The target is the protein archease from Thermoprotei.

Target sequence: MRNSEVRHCGGFRFLEHMSDVYFEATGNSIEEVFEWAAKAMFETMTDTSKVKPLKEVIIEDEGIDLMNALYRWLEDLLIEYSANNMVFSKFKVEYVRQISNDRVVFKGRAWGEEFNPEIHEPRVEVKAVTYSLMEIGKKNNCWYARVVLDI

Starting nanobody, numbered sequentially along the chain: EVQLLESGGGEVQPGGSLRLSCAASGFTVSEGIVSWYRQAPGKQREWVSTITPGGRTKYAESVKGRFTISRDNAKNTLYLQMSSLRAEDTAVYYCATWSYWALGSDNGDGFYWGQGTLVTVKP

Co-folded model of the target and the binder:
Amino acid sequence: MRNSEVRHCGGFRFLEHMSDVYFEATGNSIEEVFEWAAKAMFETMTDTSKVKPLKEVIIEDEGIDLMNALYRWLEDLLIEYSANNMVFSKFKVEYVRQISNDRVVFKGRAWGEEFNPEIHEPRVEVKAVTYSLMEIGKKNNCWYARVVLDI
Amino acid sequence: EVQLLESGGGEVQPGGSLRLSCAASGFTVSEGIVSWYRQAPGKQREWVSTITPGGRTKYAESVKGRFTISRDNAKNTLYLQMSSLRAEDTAVYYCATWSYWALGSDNGDGFYWGQGTLVTVKP
Repeated sequence: MRNSEVRHCGGFRFLEHMSDVYFEATGNSIEEVFEWAAKAMFETMTDTSKVKPLKEVIIEDEGIDLMNALYRWLEDLLIEYSANNMVFSKFKVEYVRQISNDRVVFKGRAWGEEFNPEIHEPRVEVKAVTYSLMEIGKKNNCWYARVVLDI
Repeated sequence: EVQLLESGGGEVQPGGSLRLSCAASGFTVSEGIVSWYRQAPGKQREWVSTITPGGRTKYAESVKGRFTISRDNAKNTLYLQMSSLRAEDTAVYYCATWSYWALGSDNGDGFYWGQGTLVTVKP
């Protein structure tokens, strides 16, 4: 193969928004988009490079469609942050599968540790995941999602 | 000043029911993730239940099907309806919310805590 450039779908970027945090996550699959969306959400809250992947949390859940599944994936993780004082830096989504017209099931894992303000910079507090401006789609051979986080 | 005031605890027979209340001031219960916790004598504090701004609820496995979290936004109050109570549910129950602002408080753990309300389920 002759090419001097390798294109990658994985990652996230923050977008302009007047009052909240807005990001786009991309990946080679919808599972990777879920992973990068989770990374974006936790990068909003702290420097994830300072979060050691010491403890594992498993999230199994379902939504009525793909957008609801993404919303619930992020919300389940936000609950771990808010209720159990956990911050995460590594994510793996094993599957996101539509099993009927109104059921999308997913399973993923997150690795991190308890929040320690002497180690983990408190950046922006995320109060909620929202459906505002939410998109999931495909473009340029990549899956993508856009999410607004209420701050 | 954020304040959380729990009430409704008391003594109850096994299989009984209680409703706990958590009156909040200084923040709006519908605008953040708020939770119930409990601490039995000699044990670590454990998470019990959570409600989100969107109204979604989650429960610890040990209380699923027996406890229901809810809120009354007009009263700015969080509730925990407990039923089918067991001896292992005996604990001081706390409501709490996470906030970066709480990191500067005396407890330093990132939560605003209430004073707690005691629930005793008789043997």

None of these binders has been made or tested, so every structure and binding effect here is a prediction.

## Ser99 to asparagine

Seemingly, the S99N variant has far lower predicted affinity than the starting design, our first reference. Ser99, in the binder's CDR3 loop, only grazes the target's Glu125, yet with asparagine there the binder cannot be placed reliably on the target. So faint a contact does not explain so large a loss.

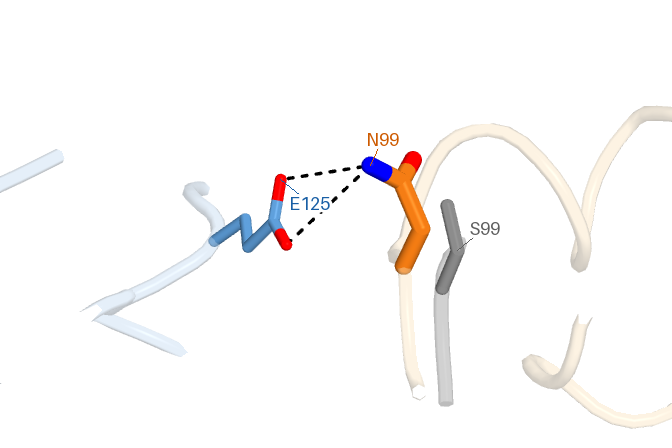
S99N beside the target's Glu125, with the old side chain in gray, the new one in orange and the target residue in blue. In every panel, a dashed line is a polar contact in that particular model; the description keeps to bonds found in a majority of the models.

## Pro53 to serine

With P53S present, the binder's hold is expected to loosen. Pro53 in CDR2 rests against the target's Ala128, which serine hardly reaches. Proline's nonpolar ring probably suits that methyl group better, and it may also steady the loop.

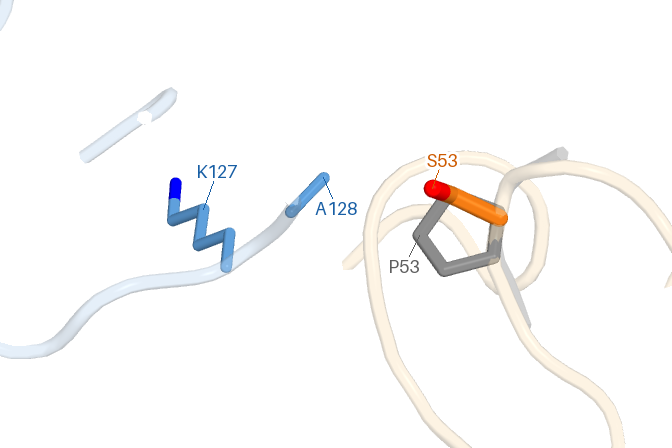
P53S with the target's Lys127 and Ala128.

## Ser99 to isoleucine

S99I is predicted to leave the nanobody much less able to bind. Serine's light touch on the target's Glu125 gives way to a complex with no dependable arrangement. A polar and a nonpolar replacement have now both fared badly, for reasons the contacts do not reveal.

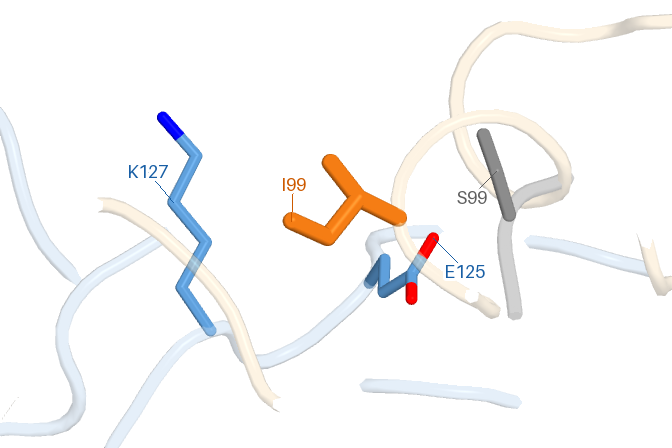
S99I near the target's Glu125 and Lys127.

## Leu103 to tyrosine

Variant L103Y brings a predicted affinity gain and becomes the reference. Leu103 in CDR3 lies against the target's Phe115 and Pro117. Tyrosine keeps both contacts and adds a hydrogen bond to the Phe115 backbone. Aromatic rings pair well with phenylalanine and proline, which may be the main advantage.

The gain comes despite losses nearby: the binder's Trp98 gives up its hydrogen bond to the target's Tyr81, and the binder's Tyr100 stops pressing against the target's Arg123 and Val124.

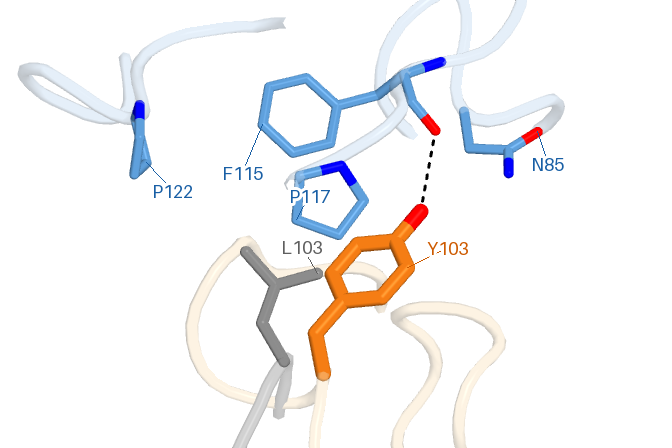
L103Y among the target's Asn85, Phe115, Pro117 and Pro122.

## Trp98, Tyr100 and Phe111

After W98K, Y100P and F111R, all in CDR3, modelled affinity is reduced. Lys98 still meets the target's Tyr81, Ser82 and Asn85 but loses tryptophan's contact with Phe115. Pro100 touches only the target's Glu125, giving up Met45, Phe115 and Pro122 along with Tyr100's hydrogen bonds. Arg111 trades packing against the target's Ala83 and Asn85 for a hydrogen bond to the Ala83 backbone.

The binder's Ser99 and Tyr103 also lose the hydrogen bonds they make in the reference. Removing so much aromatic surface is a plausible cause, though no single substitution can be blamed.

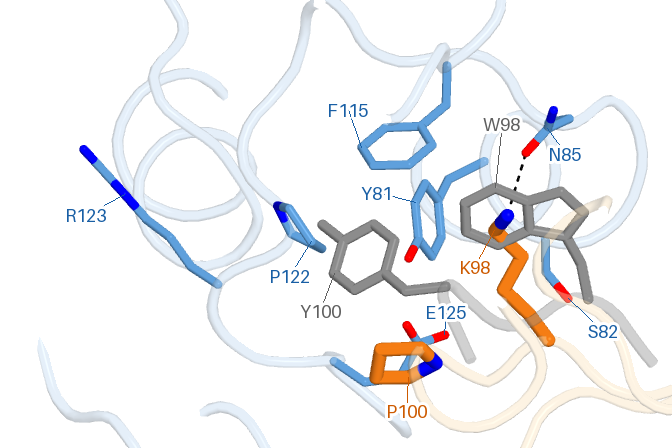
W98K and Y100P with target residues including Tyr81, Asn85, Phe115 and Glu125.

## Trp101, Tyr103 and Phe111

The binder receives W101F, Y103R and F111Y, and the computed outcome is a steep decline in binding. Position 101 only skims the target with either ring, while Tyr111 gains hydrogen bonds to the target's backbone at Ser82 and Asn85. Arg103 finds no lasting partner, abandoning the target's Phe115 and Pro117. That looks like the costliest change, although it is not tested alone.

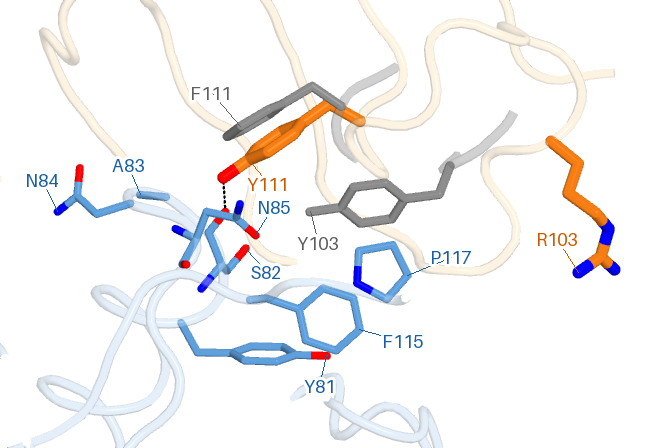
F111Y and Y103R with target residues including Ser82, Asn85, Phe115 and Pro117.

## Ile33 and Tyr100

The variant with I33T and Y100M appears to have about the same predicted affinity as the reference, which stays in place. In CDR1, the smaller Thr33 keeps the target's Ser82 but loses Leu78 and Ile79. Met100 cannot make tyrosine's hydrogen bond to the target's Met45 backbone, yet it fits against the same residues: Met45, Phe115, Pro122 and Glu125. Filling this largely nonpolar site may matter more than supplying a hydroxyl.

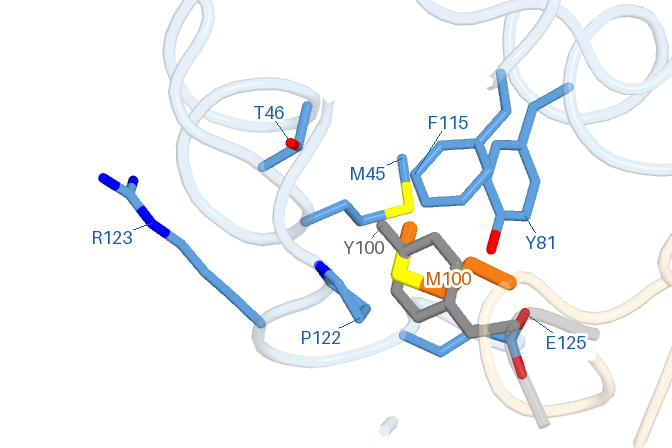
Y100M with target residues including Met45, Phe115, Pro122 and Glu125.

## Arg56 and Ser99

With R56H and S99E in place, the binder's modelled grip weakens sharply, and no trustworthy complex emerges. In the reference, Arg56 in CDR2 forms salt bridges with the target's Asp61, Glu75 and Asp76, while the binder's Ser99 hydrogen-bonds to the target's Glu125. Histidine is shorter than arginine and mostly neutral, so it probably serves that acidic cluster poorly, but either substitution could be responsible.

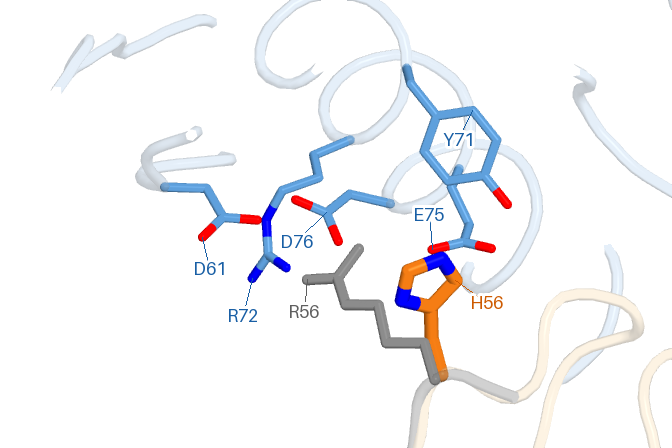
R56H overlaid on the reference pose, near the target's Asp61, Arg72, Glu75 and Asp76.

## Ser99, Tyr100 and Tyr103

Together, S99D, Y100L and Y103F are predicted to leave the nanobody about as able to bind, so the reference stands. Asp99 replaces the hydrogen bond to the target's Glu125 with a close approach of like charges. Leu100 nestles among the target's Met45, Tyr81, Phe115 and Pro122, and Phe103 holds the target's Phe115 and Pro117 without a hydroxyl.

New hydrogen bonds, from the binder's Trp98 to the target's Tyr81 and from its Trp101 to the target's Arg123 backbone, may offset the repulsion. Why aspartate is tolerated here when asparagine alone is not remains unclear.

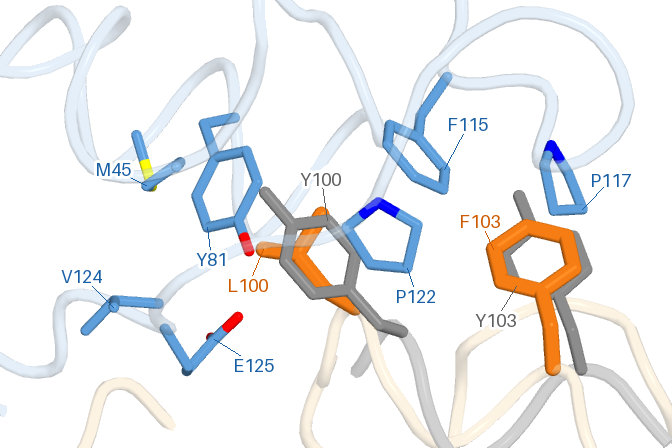
Y100L and Y103F with target residues including Met45, Tyr81, Phe115 and Pro117.

## Trp98 and Asp106

Combining W98Y with D106E yields a predicted gain, and both pass into the new reference. Tyr98 keeps tryptophan's contacts with the target's Tyr81, Ser82 and Asn85 but lets go of Phe115. Binder position 106 has no consistent contact before or after.

Meanwhile, the binder's Tyr100 gains hydrogen bonds with the target's Tyr81 and the backbone of Arg123 and Val124. A smaller ring at 98 may let CDR3 settle differently, though an indirect effect of Glu106 is also possible.

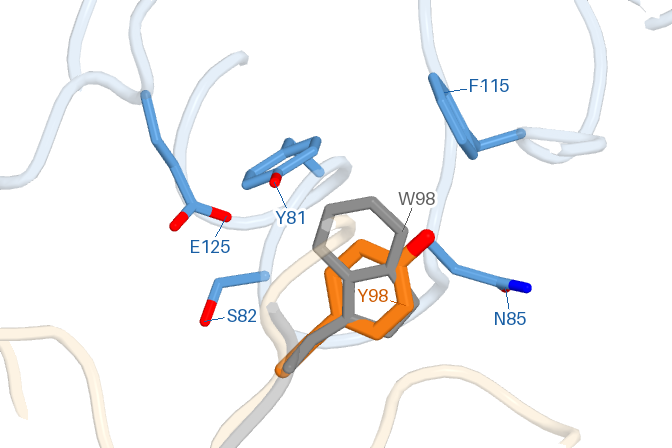
W98Y beside the target's Tyr81, Ser82, Asn85, Phe115 and Glu125.

## Gly32, Thr52 and Trp101

After G32N, T52V and W101S, computed affinity is improved, making this variant the reference. Asn32 in CDR1 merely brushes the target's Lys127, as glycine does. Val52 in CDR2 loses threonine's hydrogen bond to the target's Glu75 but stays against Glu75 and Ile79. Ser101 withdraws from the target's Pro122 and Glu125.

Other contacts fade too, including the one between the binder's Ile33 and the target's Ile79. Valine may suit its nonpolar neighbor on the target helix, but the contacts do not really account for the gain.

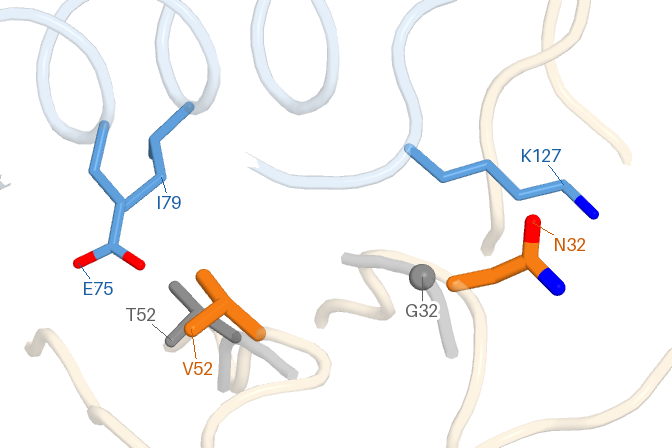
T52V and G32N with the target's Glu75, Ile79 and Lys127.

## Arg56 and Tyr98

The substitutions R56K and Y98N are made, and predicted binding falls steeply. The variant has no convincing position on the target, so only the old contacts offer clues. Lysine keeps the positive charge but lacks arginine's broad tip, which may be needed to span the target's Asp61, Glu75 and Asp76. Asn98 also removes the ring that lies along the target's Tyr81, Ser82 and Asn85.

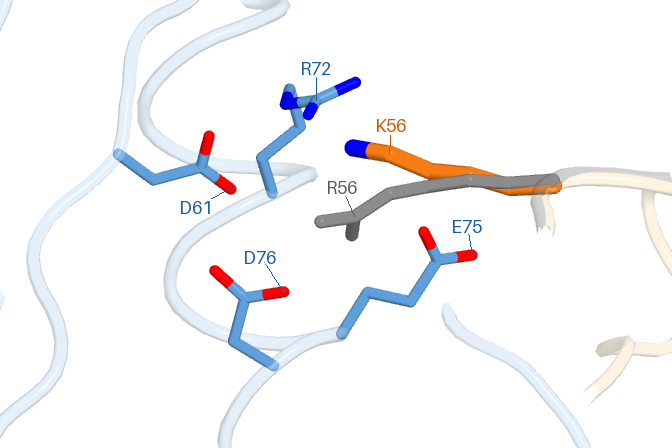
R56K overlaid on the reference pose, with the target's Asp61, Arg72, Glu75 and Asp76.

## Tyr100 to arginine

The Y100R variant's modelled affinity comes out far below that of the reference. Tyr100 sits among the target's Tyr81, Phe115, Pro122 and Glu125 and hydrogen-bonds to the Met45 backbone. Arginine instead lies against the target's Pro122 and Arg123, bonding to their backbone and losing the rest. Its charge probably fits badly in a site that accepts methionine and leucine in earlier variants.

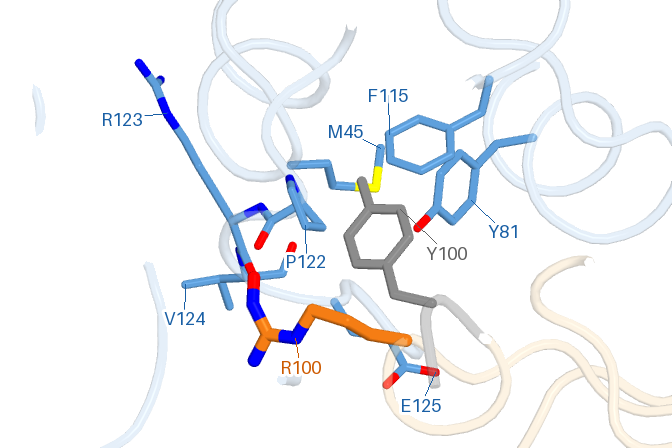
Y100R with target residues including Met45, Tyr81, Phe115, Pro122 and Arg123.

## Thr50, Arg56 and Ser99

Given T50V, R56L and S99Y, the binder's hold is expected to slacken greatly. The whole nanobody docks differently. Its position 50 moves from the target's Ile79 to Arg123, Leu56 meets the target's Val124 and Ile151 instead of the acidic cluster, and Tyr99 has no stable partner. Losing the salt bridges could release CDR2, though the other substitutions may contribute.

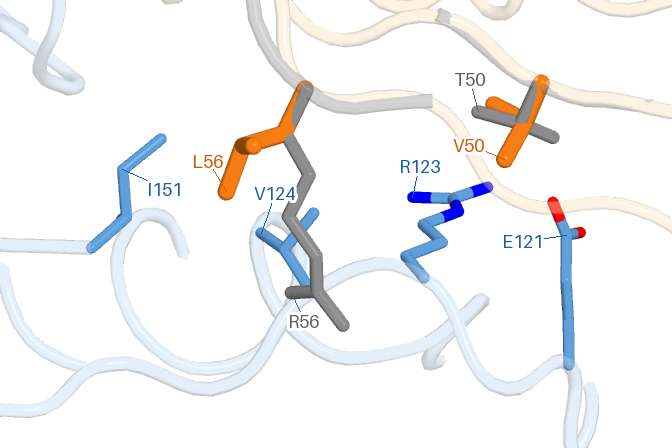
R56L and T50V near the target's Glu121, Arg123, Val124 and Ile151, with the reference binder overlaid on the variant's pose.

## Tyr103 and Phe111

Y103S with F111M is predicted to make the nanobody a much weaker binder, with no well-defined bound arrangement. In the reference, Tyr103 covers the target's Phe115 and Pro117, and Phe111 lies over the target's Ala83, Asn84 and Asn85. Serine is probably too small to replace the first ring, and flexible methionine may be an imperfect stand-in for the second.

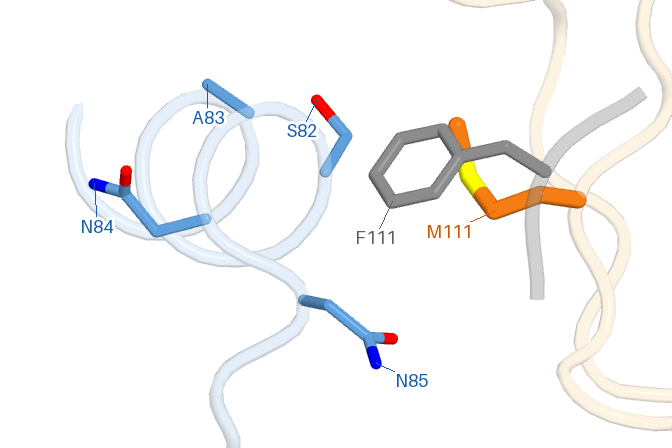
F111M beside the target's Ser82, Ala83, Asn84 and Asn85.

## Ile33, Arg56 and Tyr100

The combination of I33M, R56L and Y100V gives a large predicted loss, and its contacts are too uncertain to read. Met33 replaces a side chain seated against the target's Leu78 and Ser82. Leu56 cannot form salt bridges, and Val100 may be too short to fill tyrosine's site. Their individual effects cannot be separated.

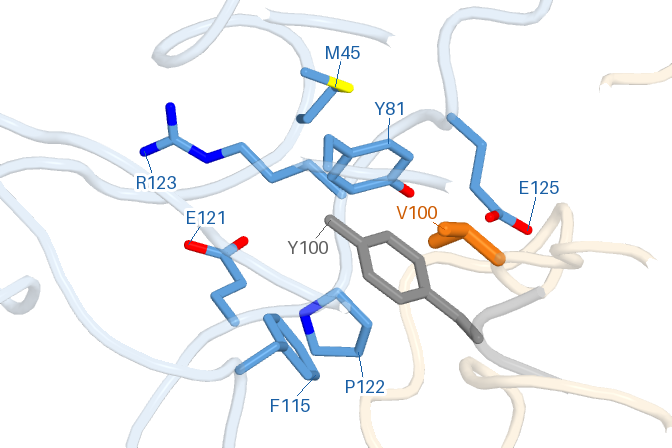
Y100V overlaid on the reference pose, with target residues including Met45, Tyr81, Phe115 and Pro122.

## What archease wants from a binder

The best design carries G32N, T52V, W98Y, W101S, L103Y and D106E. Its interface is modelled with confidence, and its predicted binding is far better than the starting nanobody's.

Final sequence: EVQLLESGGGEVQPGGSLRLSCAASGFTVSENIVSWYRQAPGKQREWVSTIVPGGRTKYAESVKGRFTISRDNAKNTLYLQMSSLRAEDTAVYYCATYSYSAYGSENGDGFYWGQGTLVTVKP

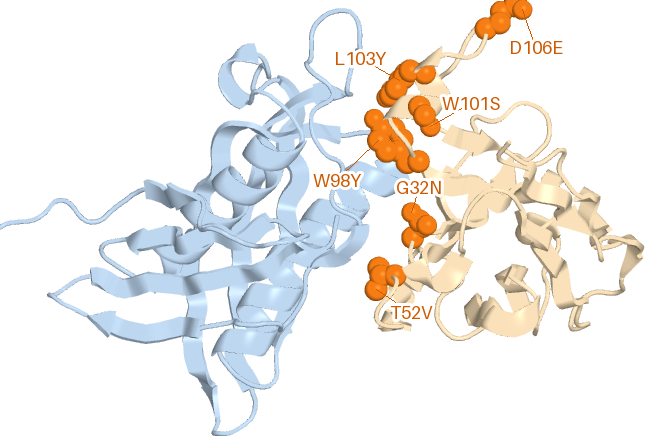
The final complex, with the target in pale blue, the binder in pale orange and the side chains that differ from the start as orange spheres.

In CDR2, the predictions favor positive charge facing the target's Asp61, Glu75 and Asp76. The binder's Arg56 spans this cluster, with its Lys58 also pairing with Asp76. Every variant lacking Arg56 fares far worse, although each carries other substitutions. Nearby, the binder's Ile33, Thr50 and Val52 cover the target helix around Leu78 and Ile79, and proline is preferred to serine at 53.

In CDR3, the predictions favor uncharged, mostly aromatic side chains. Binder position 103 does best with a ring against the target's Phe115 and Pro117. Position 100 suits tyrosine, with methionine or leucine tolerated in combination. The binder's Tyr98 and Phe111 cover the target from Tyr81 to Asn85.

The changes to avoid in the binder are arginine at 100, asparagine or isoleucine at 99, where serine is the safest choice, and stripping several of the contacting rings without keeping their nonpolar contacts.